# Fitting a minibinder to a bacterial antitoxin

The surface this binder covers has two parts: an exposed strand at the target's N-terminus, and a neighbouring stretch of helices rich in leucine and phenylalanine. The target is a predicted bacterial antitoxin containing a helix-turn-helix (HTH) domain.

Target sequence: MQLTLDIPEKFFAYQTPKELIRLLKLNTAIDLYRRGKLSAGAAAEFVGDLDRYEFLYECRQHGIEPQTYDNVEELQAEIDNIHAARC

The 64-residue minibinder lays one long helix across that surface and adds two strands, the first of which pairs with the target's strand through backbone hydrogen bonds.

Starting binder: MMSPSNSFRILLRILTPILTAILSKMLDRLAEEGSDEEAEVTIKFRIKSPEGVKEVEVVAKAKP

Predicted starting complex, target first:
Amino acid sequence: MQLTLDIPEKFFAYQTPKELIRLLKLNTAIDLYRRGKLSAGAAAEFVGDLDRYEFLYECRQHGIEPQTYDNVEELQAEIDNIHAARC
Amino acid sequence: MMSPSNSFRILLRILTPILTAILSKMLDRLAEEGSDEEAEVTIKFRIKSPEGVKEVEVVAKAKP
Repeated sequence: MQLTLDIPEKFFAYQTPKELIRLLKLNTAIDLYRRGKLSAGAAAEFVGDLDRYEFLYECRQHGIEPQTYDNVEELQAEIDNIHAARC
Repeated sequence: MMSPSNSFRILLRILTPILTAILSKMLDRLAEEGSDEEAEVTIKFRIKSPEGVKEVEVVAKAKP
């Protein structure tokens, strides 16, 4: 399956497309692990530059283990940031 | 006010749930079919500037 996106260059003024790809893969792997769709090992392989232990460390930095799916405040804060960025 | 780093974060915030949903559905189908195949999504970024378009491509593979 293929997704094609047209992105203005200004989106990469301070961070490269490679950095976006890496973080996108990492965030997606964390979400799939959280949903029980990937094991920790499979999620690490999806990202491609981590082992299982390093992946679980990244999960802790994103609040996976100490936080449940019930953390609505983080979701609302991200929604608010999207609205601010459109100004 | 218009921060490039905010724009970058907006991309992550929008794209992450989209990719998660696509891969979740693909992984579910592969598991139901008993397939040993990997779920695969190719993402192509066409980075638009006044002088042209630069393309960056990544292949994301996940195995159930």

Each round makes one or more replacements in the incumbent, the best design so far. All structures and outcomes here are computed predictions, untested by experiment.

## Round 1: V41W

Is V41W an improvement on the starting binder?

Prediction: No, a step backward.

In the binder's first strand, V41 rests against target L3. Tryptophan reaches target M1 and F46 instead, and the binder's helix loses contacts with target L3, T28 and R35. The large ring probably disturbs the packing around it.

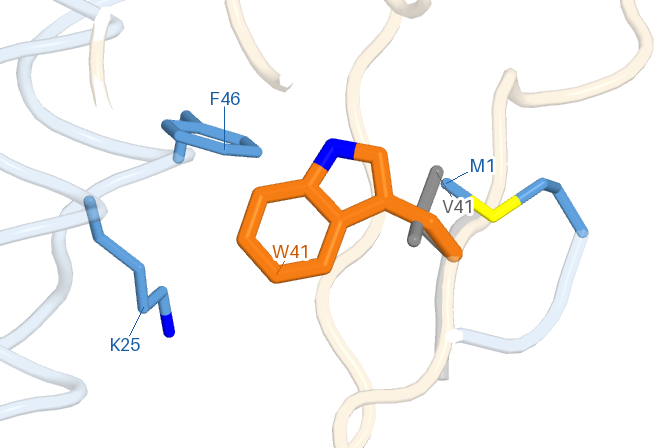
V41W near target M1, K25 and F46, with the old binder laid onto the new pose, the old side chain gray, the new one orange and target residues blue. Each close-up shows one of several predicted models, with close polar atoms joined by dashes; the description keeps to bonds found in a majority of the models.

## Round 2: K44V/A62Y

How does K44V/A62Y rate as a change to binding?

Prediction: Very harmful, most likely.

Valine at binder position 44 keeps the backbone hydrogen bonds to target L3 and L5. In the second strand, tyrosine at 62 still meets target L38 but trades target F46 for A42. Binder F8 and V41 also lose contacts. This round alone cannot separate the effects of the two replacements.

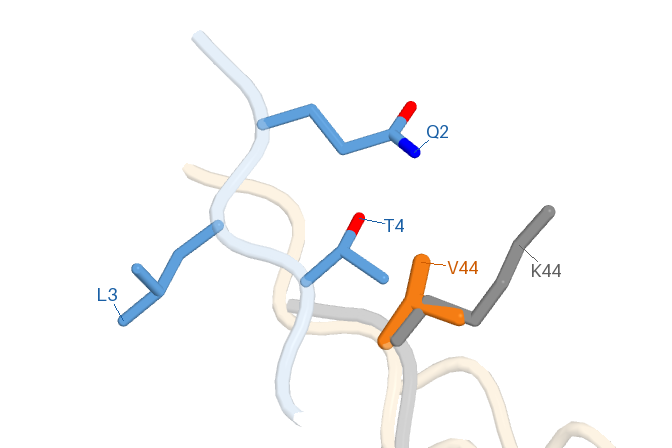
K44V overlaid beside target Q2, L3 and T4.

## Round 3: R13I

What is the binding outcome of R13I?

Prediction: No meaningful shift.

Neither arginine nor isoleucine makes a lasting contact with the target from this spot on the binder's helix, which may be why removing the charge matters so little. The starting design remains the incumbent.

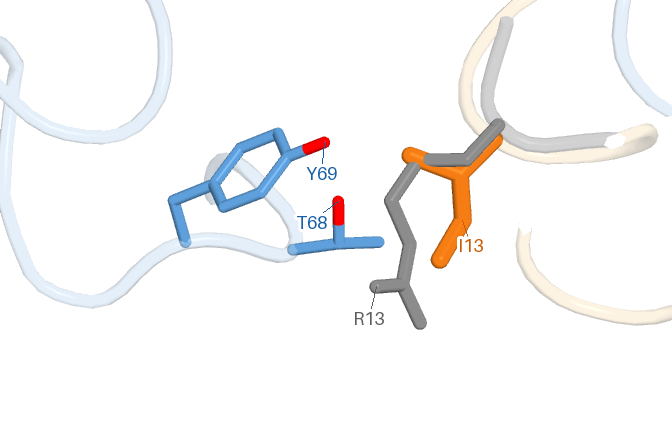
R13I in overlay, shown with target T68 and Y69.

## Round 4: M1S

Does M1S enhance binding to the target?

Prediction: Yes, it enhances binding.

The binder's first residue sits in a loop and has no stable target contact as either methionine or serine. The only new feature is that binder E51 lies near target E9, a pairing of like charges, so the contacts do not explain the gain. M1S is carried forward.

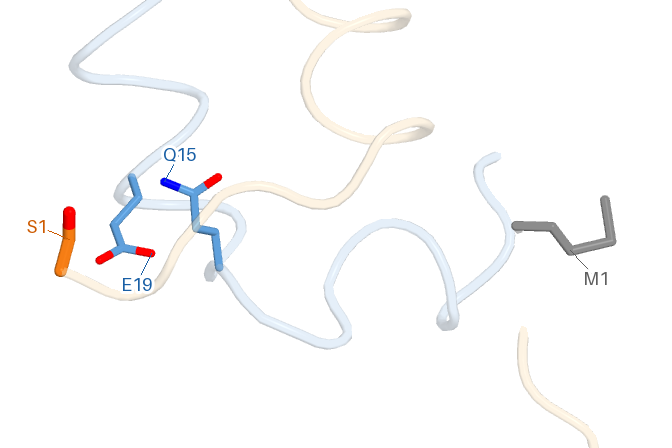
M1S in overlay, shown with target Q15 and E19.

## Round 5: S7L/V58A

How does S7L/V58A affect recognition of the target?

Prediction: Recognition improves.

Near the start of the binder's helix, S7 touches target F11, and the longer leucine reaches target K10 as well. In the second strand, alanine at 58 keeps valine's contact with target I21 while taking less room. Either replacement could be responsible, and both join M1S in the incumbent.

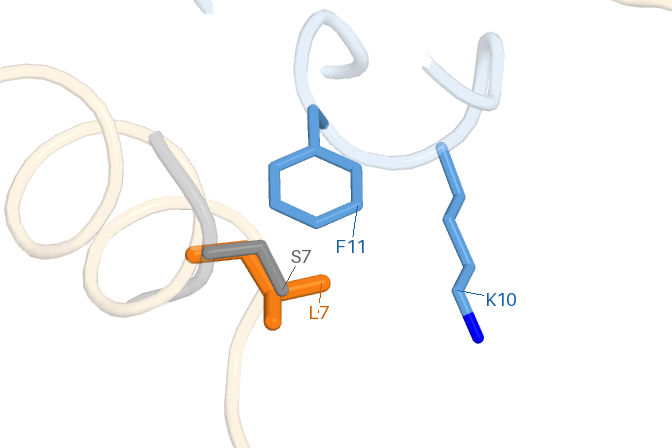
S7L beside target K10 and F11.

## Round 6: T20W/I47Y

With T20W/I47Y, would the binder hold the target more firmly?

Prediction: No, far less firmly.

On the binder's helix, T20 hydrogen-bonds to target D31. Tryptophan gives up that bond while adding contact with target L32. In the first strand, tyrosine at 47 keeps target F12 and P17 but loses target E9, and neighbouring binder K48 loses its backbone bonds to target I7 and E9. The strand pairing seems to fray, though neither replacement is tested alone.

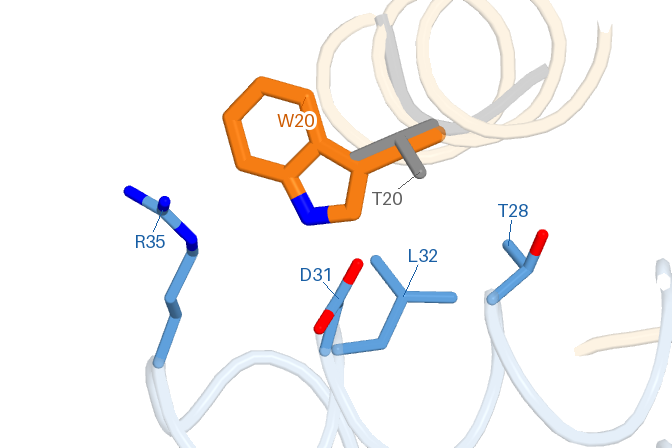
T20W overlaid among target T28, D31, L32 and R35.

## Round 7: F8N

Is the F8N variant better than the incumbent?

Prediction: No, it is worse.

From the binder's helix, F8 nestles among target F12, Q15, E19, L20 and L23. Asparagine offers only a hydrogen bond to target Q15. That polar link apparently cannot make up for a broadly buried aromatic ring, even with new contacts from binder I43 and F45.

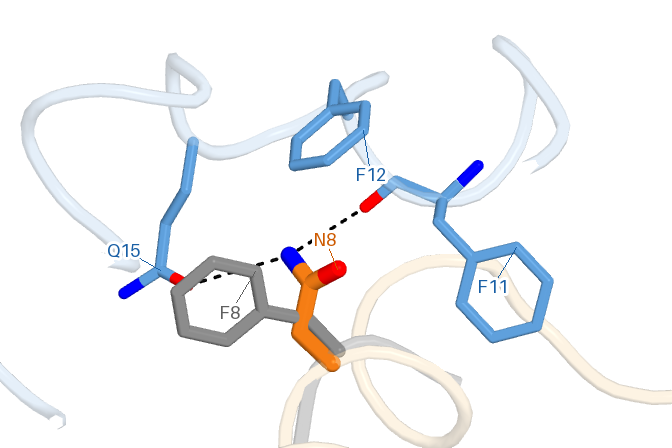
F8N overlaid near target F11, F12 and Q15.

## Round 8: F45Y

How should F45Y be rated for binding?

Prediction: Harmful, most likely.

F45, in the binder's first strand, sits against target L5, I7, L20 and I21. Tyrosine keeps the same partners, so the contacts alone give no reason. A plausible one is the cost of burying a hydroxyl among side chains that cannot hydrogen-bond to it.

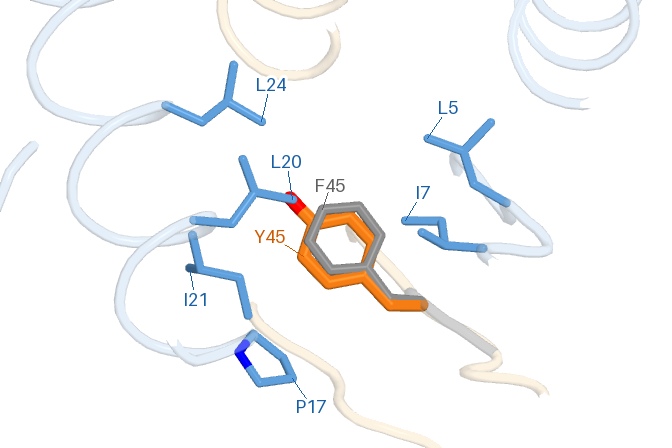
F45Y overlaid among target L5, I7, P17, L20, I21 and L24.

## Round 9: A62Y

What does A62Y do to binding on its own?

Prediction: A large reduction.

Alanine and tyrosine both touch target L38 and F46 here, so the trouble may be a lack of room for the ring. This second-strand replacement is damaging enough by itself that it could account for round 2.

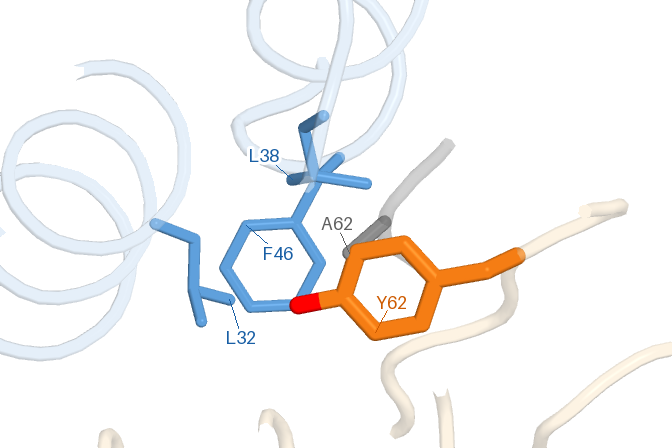
A62Y beside target L32, L38 and F46.

## Round 10: I47P/A62V

Does I47P/A62V strengthen binding?

Prediction: No, it weakens binding sharply.

Proline at binder position 47 keeps target E9 and F12 but loses target P17, and its constrained backbone generally suits strands poorly. Valine at 62 retains target L38 and F46 while adding bulk where space already seems short. Either or both could be at fault.

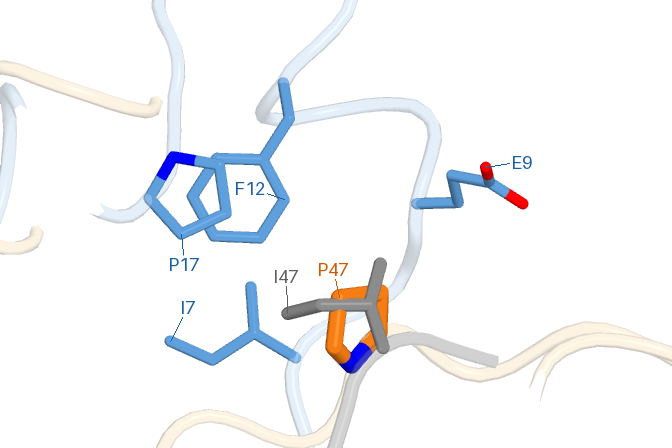
I47P near target I7, E9, F12 and P17.

## Round 11: L12D/R46V

What happens to recognition with L12D/R46V?

Prediction: Recognition suffers.

L12 on the binder's helix lies against target L20, L23 and L24, whereas aspartate only grazes target N27. In the first strand, valine at 46 preserves the backbone bonds but loses arginine's salt bridge to target D6 and its contact with target T4. Hydrophobic packing and a charge pair vanish together, so their shares are unknown.

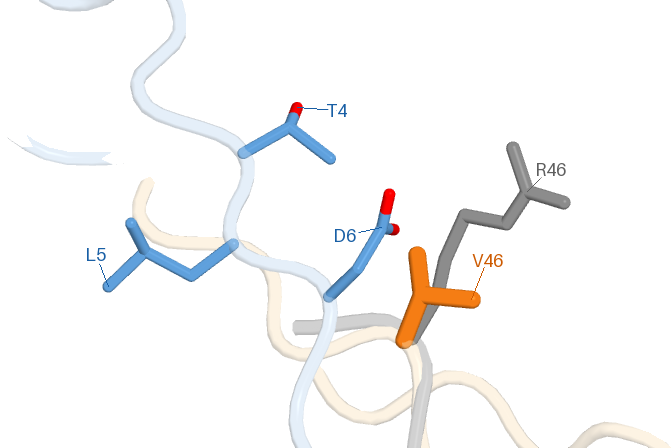
R46V overlaid beside target T4, L5 and D6.

## Round 12: F8N/A62W

Would F8N/A62W give the binder a firmer grip?

Prediction: No, a much looser one.

Asparagine at binder position 8 again reduces a broad contact to target Q15 alone. Tryptophan at 62 puts a still larger ring against target L38 and F46. The result fits rounds 7 and 9, although A62W is not isolated.

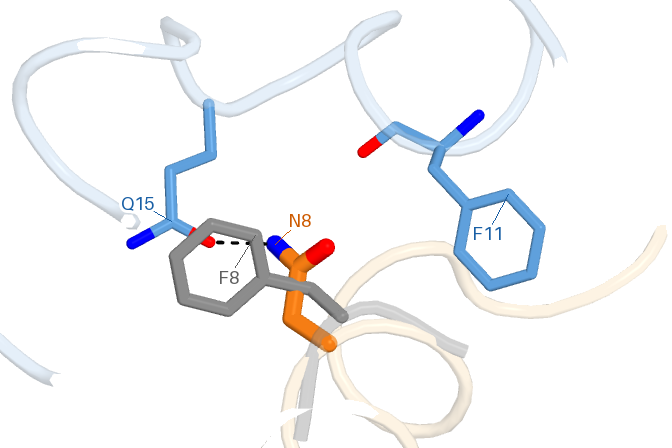
F8N overlaid near target F11 and Q15.

## Round 13: A21S

Does A21S improve on the incumbent?

Prediction: No, the two are roughly equal.

This position on the binder's helix has no persistent target contact before or after, so the added hydroxyl probably has little to act on. The incumbent is still M1S/S7L/V58A.

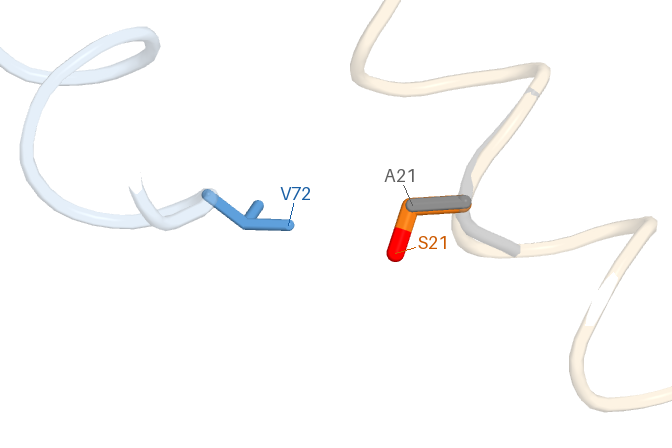
A21S in overlay, shown with target V72.

## Round 14: A60F

How does A60F rate as a change to binding?

Prediction: Beneficial, most likely.

In the binder's second strand, A60 reaches only target F46. Phenylalanine keeps that partner and extends to target L24 and K25. Binder I43 also gains contact with target L3 and L5, and binder L11 with target F12. The ring appears to fill space that alanine leaves empty, and A60F joins the incumbent.

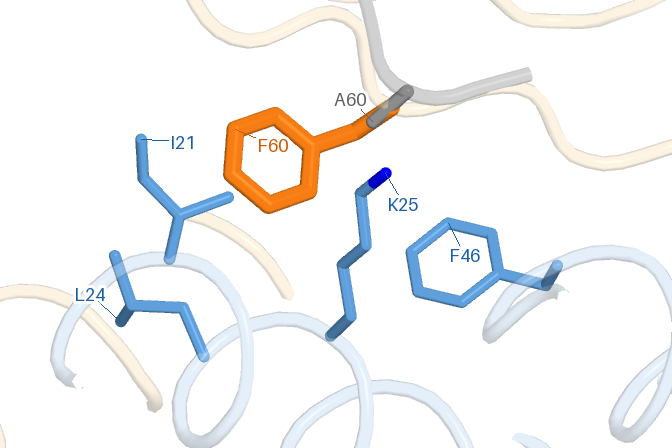
A60F overlaid among target I21, L24, K25 and F46.

## Round 15: S5I/L7Y

What is the binding outcome of S5I/L7Y?

Prediction: No appreciable change.

Early in the binder's helix, S5 brushes target Y14, while isoleucine finds no regular partner. Tyrosine at 7 keeps target F11 and exchanges target K10 for I82. Binder P4 loses target A13 and Y14. These contacts may be minor or may offset each other, and the incumbent stays.

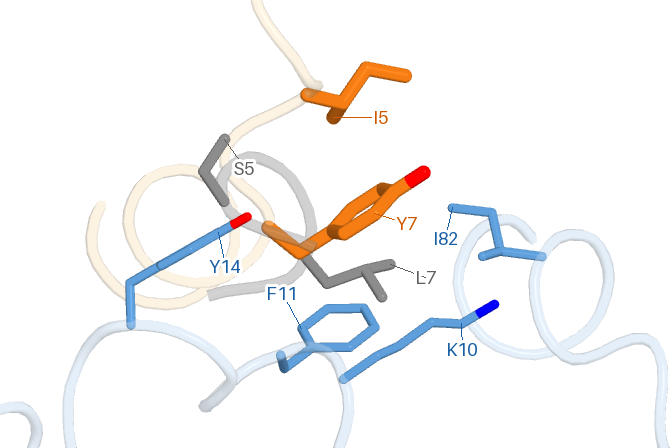
S5I and L7Y with target K10, F11, Y14 and I82.

## Round 16: I43V

Does I43V enhance binding?

Prediction: No, binding is essentially unaltered.

Valine is one carbon smaller than isoleucine but still reaches target L3 and L5 from the binder's first strand. Both are branched, strand-friendly residues, which probably makes them interchangeable here. The incumbent keeps I43.

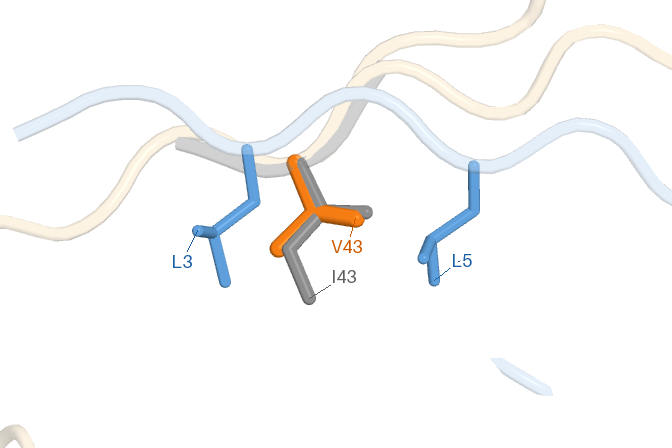
I43V beside target L3 and L5.

## Round 17: S5G/L7P

How does S5G/L7P affect recognition?

Prediction: Recognition looks much the same.

Proline at binder position 7 keeps target F11 and loses target K10, while glycine at 5 skims target R86 in place of Y14. Binder P4 and L11 lose contacts as binder I10 and I14 gain others. Glycine and proline usually destabilize helices, but may be tolerated this close to the start of one. Neither is carried forward.

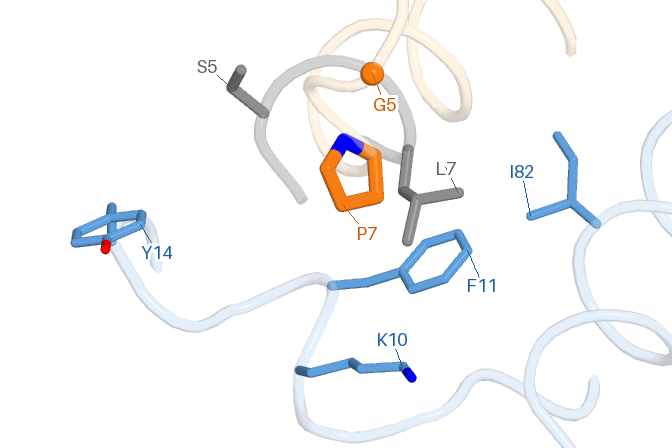
S5G and L7P with target K10, F11, Y14 and I82.

## What this target wants

The best design is M1S/S7L/V58A/A60F. It is predicted to bind far better than the start, with a confidently modelled interface.

Final binder: SMSPSNLFRILLRILTPILTAILSKMLDRLAEEGSDEEAEVTIKFRIKSPEGVKEVEAVFKAKP

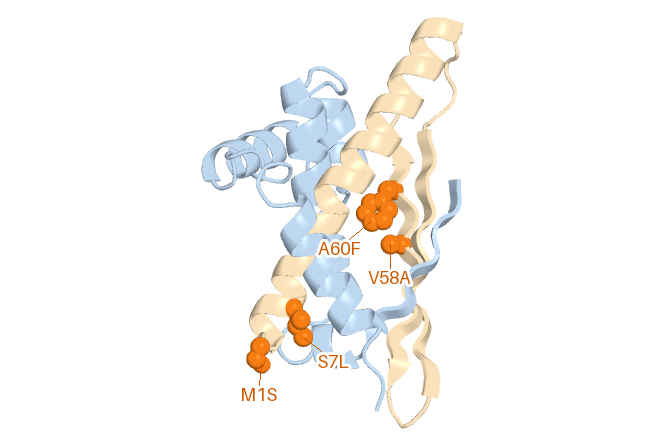
The final complex, with the target pale blue, the binder pale orange and side chains that differ from the start as orange spheres.

The predictions favor a binder whose first strand, from E40 to K48, stays fully paired with the target's N-terminal strand, with hydrophobic side chains gathered alongside. The clearest preferences are for phenylalanine at three binder positions: 8, against target F12, L20 and L23; 45, among target L5, I7, L20 and I21; and 60, reaching target L24, K25 and F46. Binder position 62 does best as alanine, 41 prefers valine to tryptophan, and 43 accepts isoleucine or valine.

Paired replacements suggest, less firmly, keeping binder L12 and I47 for packing, T20 for its hydrogen bond to target D31, and R46 for its salt bridge to target D6. Binder positions 5, 7, 13 and 21 tolerate some variation.

The predictions argue against added polarity at binder positions 8 and 45, and against large rings at 41 and 62. Bulk has to be judged site by site: on the same strand, against the same target F46, an aromatic ring is favored at 60 and strongly disfavored at 62.